The target was a Cytophagales protein annotated as "Plasmid stabilization system", with the sequence: MNLIWEPDAKEDVRLIYAQLYDHSPALADDWSDELEKKVTTLLNFPEMGRLVPELQIRFIREVFVRRFRLVYQYQDNVVRVLAIRPMGRPLGKI

The starting nanobody, numbered sequentially rather than by an antibody scheme, was: QVQLQESGGGLVQPGGSLRLSCAASGGNSDVFALSWVRQAPGEGREWVSSINLRDGSIFYADSVKGRFTIARDNVKNTLYLLMDSLKSDDTAVYYCAKALNFGGDLVFIHWGQGTQVTVSS

Every structure and every verdict on binding came from prediction, not measurement.

The first mutant carried Asn28Ser in CDR1, where the asparagine had no stable contact with the target. Computed binding was essentially unchanged, and the starting design remained the baseline. The serine only grazed target Asp29, suggesting a peripheral position.

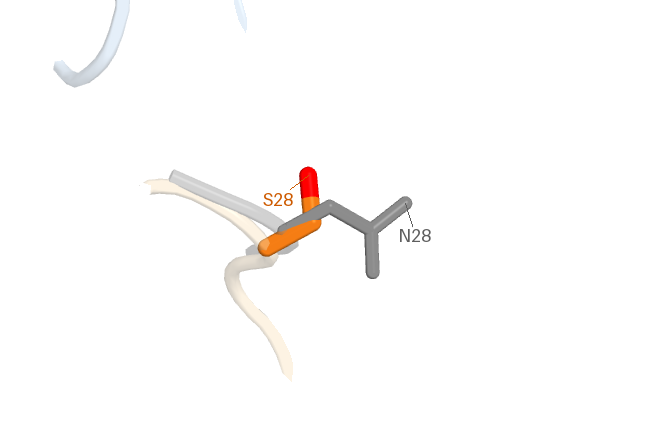
Asn28Ser, with no target residue near enough to draw; close-ups show the old side chain in gray, the new in orange and any target residues in blue. Only one of the repeated predictions is pictured each time, with dashes for its possible hydrogen bonds; the description keeps to bonds found in a majority of the models.

Val31Arg replaced a CDR1 valine that lay against target Ser32, Asp33 and Glu36. Predicted binding held level, and the valine stayed. The arginine hydrogen-bonded to Ser32 and formed salt bridges with both acids, while binder His110 lost contact with target Tyr17 and Tyr21. That loss, or the cost of desolvating the charges, may have offset the new bonds.

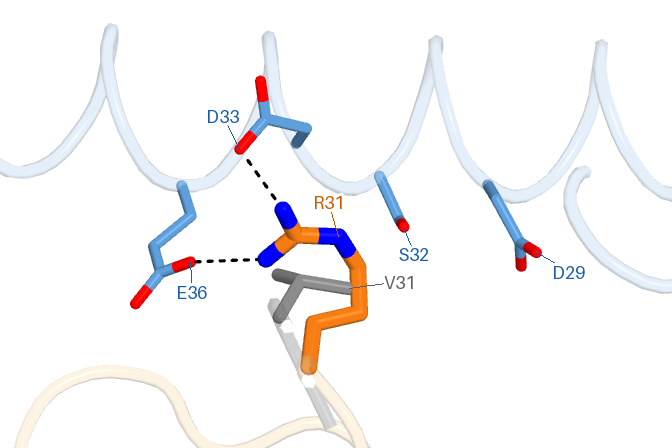
Val31Arg beside target Asp29, Ser32, Asp33 and Glu36.

Gly103His added a side chain at a CDR3 position that had no persistent target contact. The result was a predicted gain, and this mutant became the baseline. The histidine packed against target Thr40 and Leu43 and hydrogen-bonded to Thr40, while the backbone of binder Leu106 bonded to target Lys10. A compact, polar ring probably suited this patch of mixed polar and hydrophobic character.

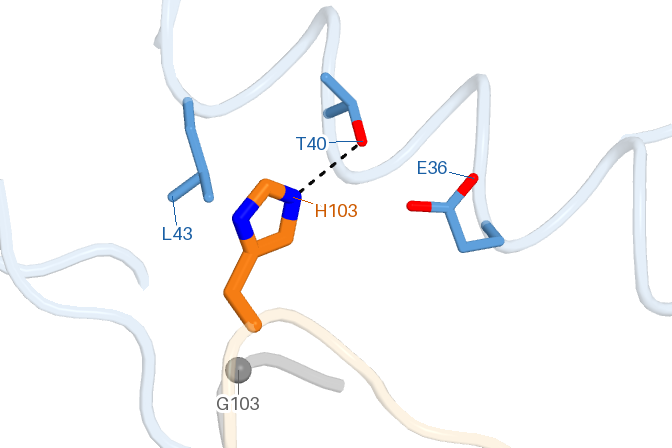
Gly103His with target Glu36, Thr40 and Leu43.

His103Ile exchanged that ring, seated on target Thr40 and Leu43, for a branched hydrocarbon. Computed binding went down, so histidine was kept. Isoleucine retained only the Leu43 contact, and the backbone bond from binder Leu106 disappeared. Hydrophobic packing alone seemed insufficient here.

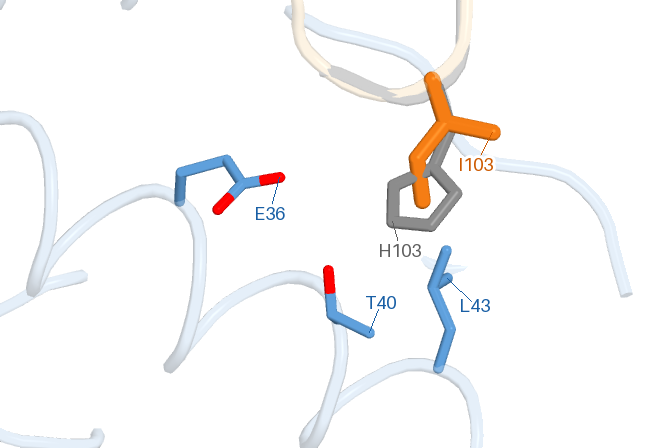
His103Ile with target Glu36, Thr40 and Leu43.

Val107Thr altered a CDR3 valine that rested on target Lys10 and Val13. A large predicted loss followed, and the mutation was dropped. The binder could not be placed reliably, leaving its contacts unknown. Because threonine closely matches valine in shape, the likely cause was a hydroxyl replacing a methyl group against a nonpolar surface.

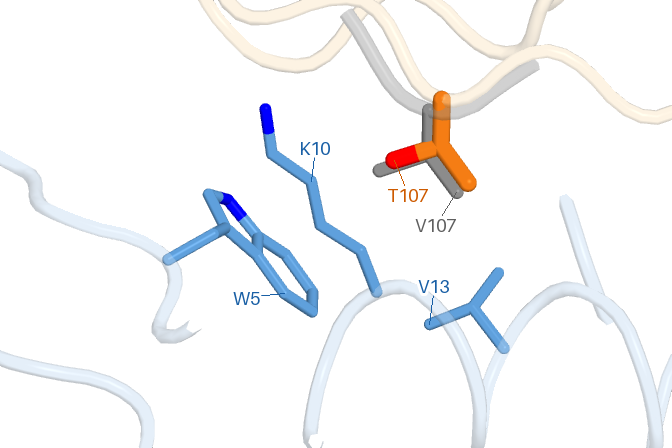
Val107Thr near target Trp5, Lys10 and Val13.

Further along CDR3, Ile109Pro replaced a side chain that contacted target Arg14 and Tyr17. Computed binding fell sharply, and the baseline stood. The model gave no dependable arrangement of the complex. Proline, which restricts the backbone and lacks an amide hydrogen, may have distorted the loop as well as removing the isoleucine's packing.

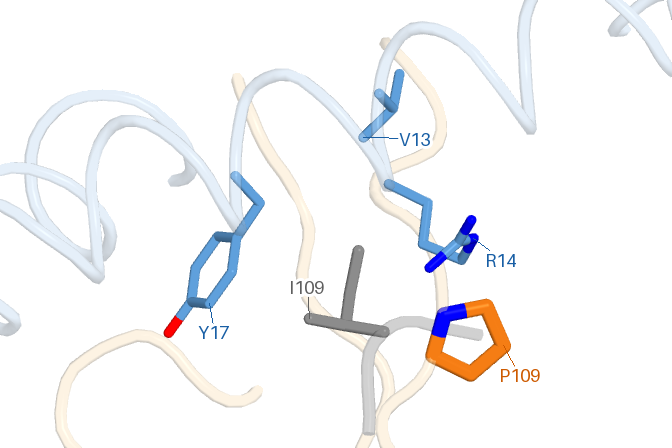
Ile109Pro laid onto the baseline pose, with target Val13, Arg14 and Tyr17.

Phe108Leu changed the intervening CDR3 residue, which only brushed target Arg14. It produced a predicted loss and was not retained. Leucine was equally marginal to the interface. Elsewhere, binder Val31, Lys98 and Trp111 gained contacts, while His110 lost its contact with target Tyr17. These shifts did not explain the result, though the phenylalanine may have supported the loop's shape.

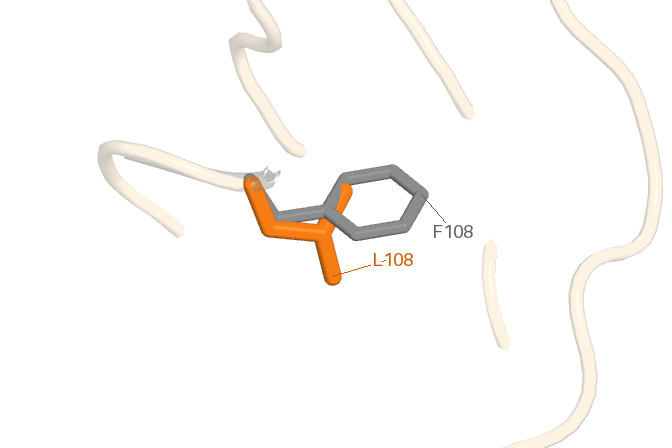
Phe108Leu, with no target residue close enough to be shown.

Asp30Ser removed a CDR1 charge that made no steady contact in the baseline but had lain near target Asp33 in the starting design. Computed binding went up, and the mutation joined Gly103His in the baseline. Ser30 hydrogen-bonded to target Asp33 through both backbone and side chain, and binder Ser29 also bonded to that acid, although binder Arg54 lost its salt bridge to it. Removing a like charge plausibly let the loop settle against the acidic helix.

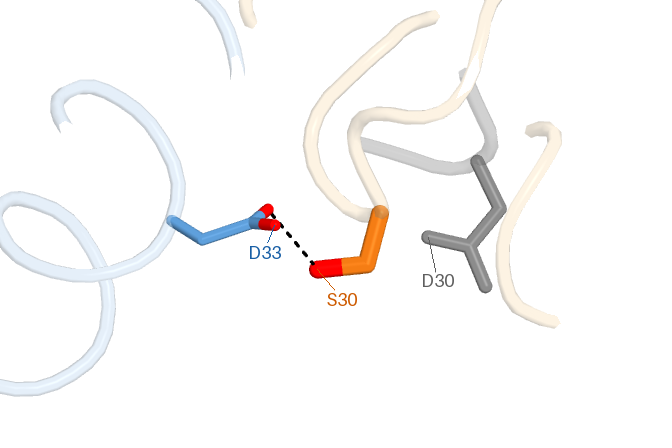
Asp30Ser beside target Asp33.

His103Tyr enlarged the CDR3 ring, which by then touched target Leu3, Thr40 and Leu43 and hydrogen-bonded to Glu36 and Thr40. The predicted loss was large, and histidine stayed. Tyrosine kept the Thr40 bond and the Leu43 contact but engaged neither Leu3 nor Glu36. A ring and a hydrogen bond were apparently not enough without histidine's size and geometry.

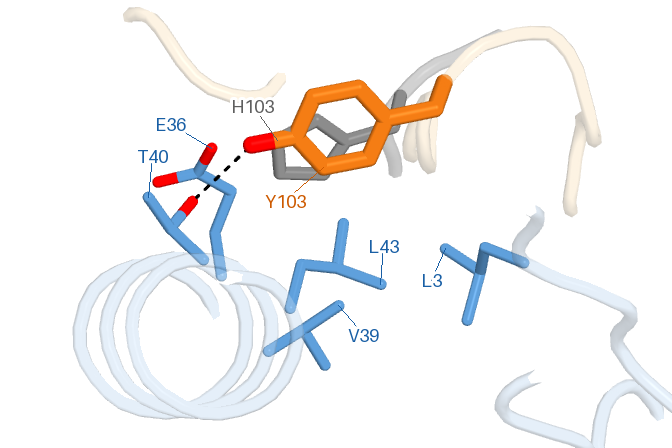
His103Tyr among target Leu3, Glu36, Val39, Thr40 and Leu43.

The next mutant combined Ser30Met in CDR1 with Phe102Trp in CDR3. The serine had bonded to target Asp33, and the phenylalanine had nestled among target Trp5, Val13, Leu35 and Glu36. Computed binding dropped steeply, and neither mutation was kept. No trustworthy pose emerged. Methionine could not reproduce the hydroxyl's bond, and tryptophan may have overfilled its site, but the two effects could not be separated.

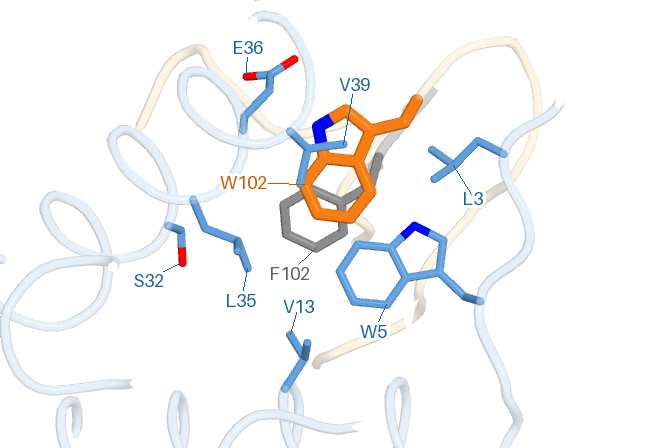
Phe102Trp with target Leu3, Trp5, Val13, Ser32, Leu35, Glu36 and Val39.

His103Leu placed an aliphatic side chain where histidine linked target Leu3 and Leu43 with the polar Glu36 and Thr40. This brought a predicted loss, leaving the baseline as it was. The new residue reached both target leucines but made neither hydrogen bond, again suggesting that the site favored polar and nonpolar contacts together.

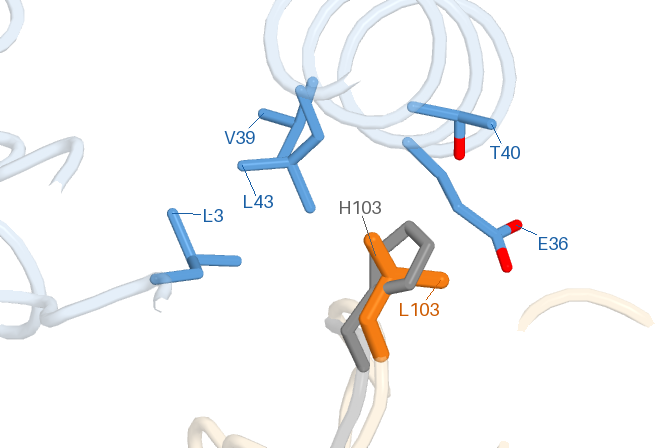
His103Leu among target Leu3, Glu36, Val39, Thr40 and Leu43.

Leu100Trp and Phe108Val were introduced together in CDR3, where the leucine lay against target Tyr17 and Ser32 and the phenylalanine skimmed Arg14. Computed binding declined, and the pair was discarded. Tryptophan added contacts with target Val13, Trp31 and Leu35, while the valine scarcely reached Arg14. Binder Val2 lost its backbone bond to target Tyr21, and CDR1 contacts with target Asp29 rearranged. Extra bulk at position 100, weaker loop support at 108, or both could have been responsible.

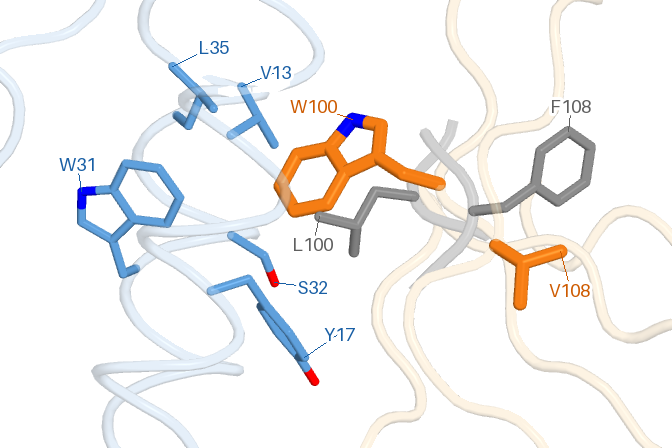
Leu100Trp and Phe108Val with target Val13, Tyr17, Trp31, Ser32 and Leu35.

Leu100Tyr changed only the leucine adjoining target Tyr17 and Ser32. The outcome was a predicted loss, so leucine remained. Tyrosine touched target Val13, Ser32 and Leu35 and hydrogen-bonded to Ser32, but gave up Tyr17, while binder Phe102 lost its contact with Val13. The larger ring seemed to win its contacts at its neighbor's expense.

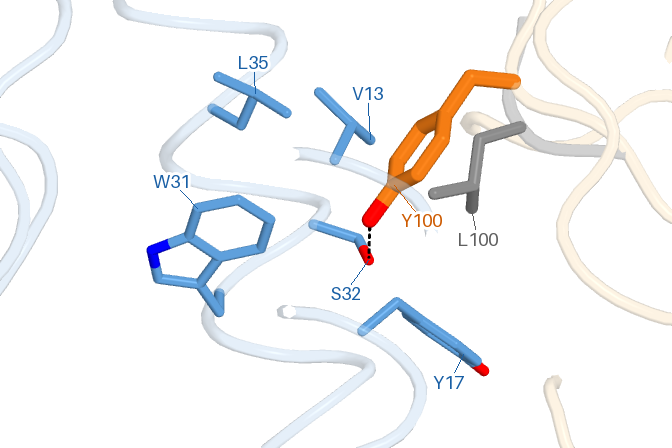
Leu100Tyr with target Val13, Tyr17, Trp31, Ser32 and Leu35.

His103Thr shortened the side chain that spanned target Leu3, Glu36, Thr40 and Leu43. Computed binding went far down, and the mutation was set aside. Threonine made only glancing contact with the two leucines and formed neither hydrogen bond. Although polar, it was probably too short to reach histidine's partners.

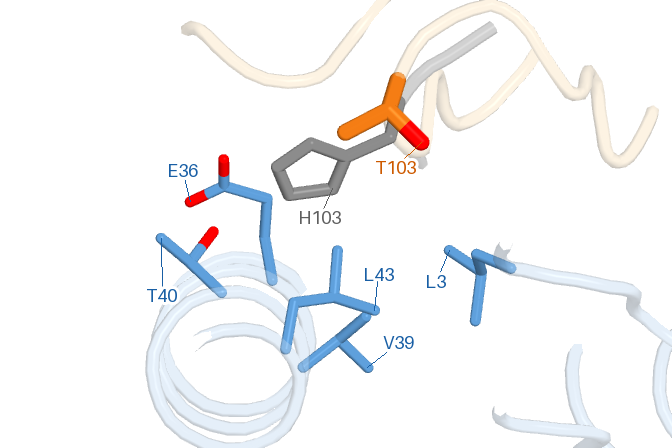
His103Thr among target Leu3, Glu36, Val39, Thr40 and Leu43.

Leu100Ile was paired with Val107Tyr, replacing the CDR3 leucine on target Tyr17 and Ser32 and the valine on target Lys10, Val13 and Arg14. Together they gave a large predicted loss and were not carried forward. The binder's placement was too uncertain to assign contacts. Altered branching at 100 or crowding at 107 might have spoiled the fit, but neither mutation was tested alone.

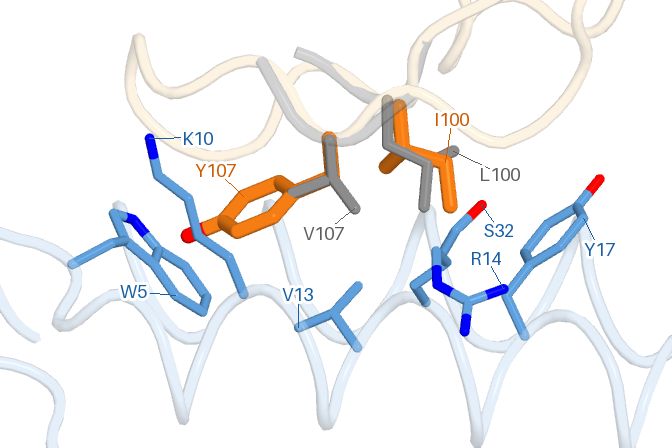
Leu100Ile and Val107Tyr laid onto the baseline pose, with target Trp5, Lys10, Val13, Arg14, Tyr17 and Ser32.

Ser29Asn replaced a CDR1 serine that touched target Asp29 and hydrogen-bonded to target Ser32 and Asp33. There was no appreciable change in computed binding, and serine was retained. Asparagine stayed against Asp29 and bonded to its backbone instead, apparently an even trade of polar contacts.

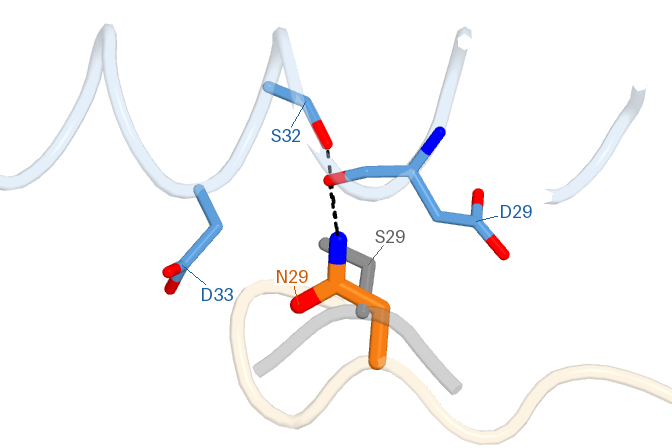
Ser29Asn beside target Asp29, Ser32 and Asp33.

Another mutant joined Asn28Ser in CDR1 to Asp105His in CDR3. The asparagine had grazed target Asp29 and Asp33, while the aspartate had contacted target Trp5 and formed a salt bridge with Lys10. Computed binding rose, and both mutations entered the baseline. Ser28 remained peripheral, whereas His105 gave up the salt bridge, packed against target Leu3 and Trp5 and hydrogen-bonded to the Leu3 backbone. This hold on the target's strand was the likelier source of the predicted gain, since Asn28Ser had been neutral in the starting design, although Asp105His was never tested alone.

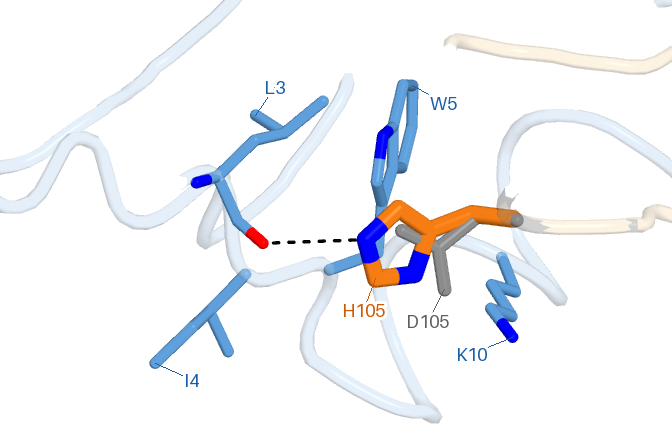
Asp105His with target Leu3, Ile4, Trp5 and Lys10.

The best design overall thus carried Asn28Ser, Asp30Ser, Gly103His and Asp105His. It showed a large predicted gain over the start and a confidently modelled interface, and its sequence was: QVQLQESGGGLVQPGGSLRLSCAASGGSSSVFALSWVRQAPGEGREWVSSINLRDGSIFYADSVKGRFTIARDNVKNTLYLLMDSLKSDDTAVYYCAKALNFHGHLVFIHWGQGTQVTVSS

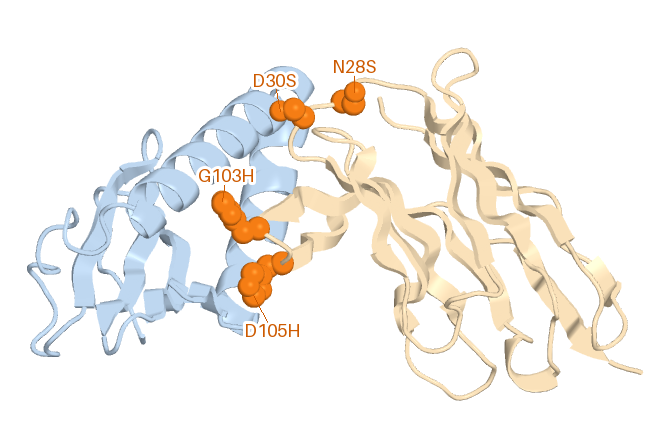
The final complex, with the target pale blue, the binder pale orange and the side chains that differ from the start as orange spheres.

Taken together, the predictions favored an interface carried mainly by CDR3, with closely fitted hydrophobic side chains at its center. Binder Leu100 lay on target Tyr17 and Ser32, Phe102 among target Trp5, Val13, Leu35 and Glu36, Val107 on target Lys10, Val13 and Arg14, and Ile109 on target Tyr17. Beside these, the models preferred compact rings able both to pack and to hydrogen-bond: histidine at 103, facing target Leu3, Thr40 and Leu43, and probably also at 105, against the strand. In CDR1, near the acidic helix, they favored neutral serine over aspartate at 30, although its bonds to target Asp33 were not evident in the final model. Binder positions 28, 29 and 31 tolerated the substitutions tried.

The predictions argued against aliphatic residues, threonine or tyrosine in place of binder His103, a polar residue at 107, proline at 109, aromatic bulk at 100 and a smaller side chain at 108. Additional contacts or salt bridges did not by themselves raise computed binding, which appeared to depend more on matching each side chain's size and polarity to its site.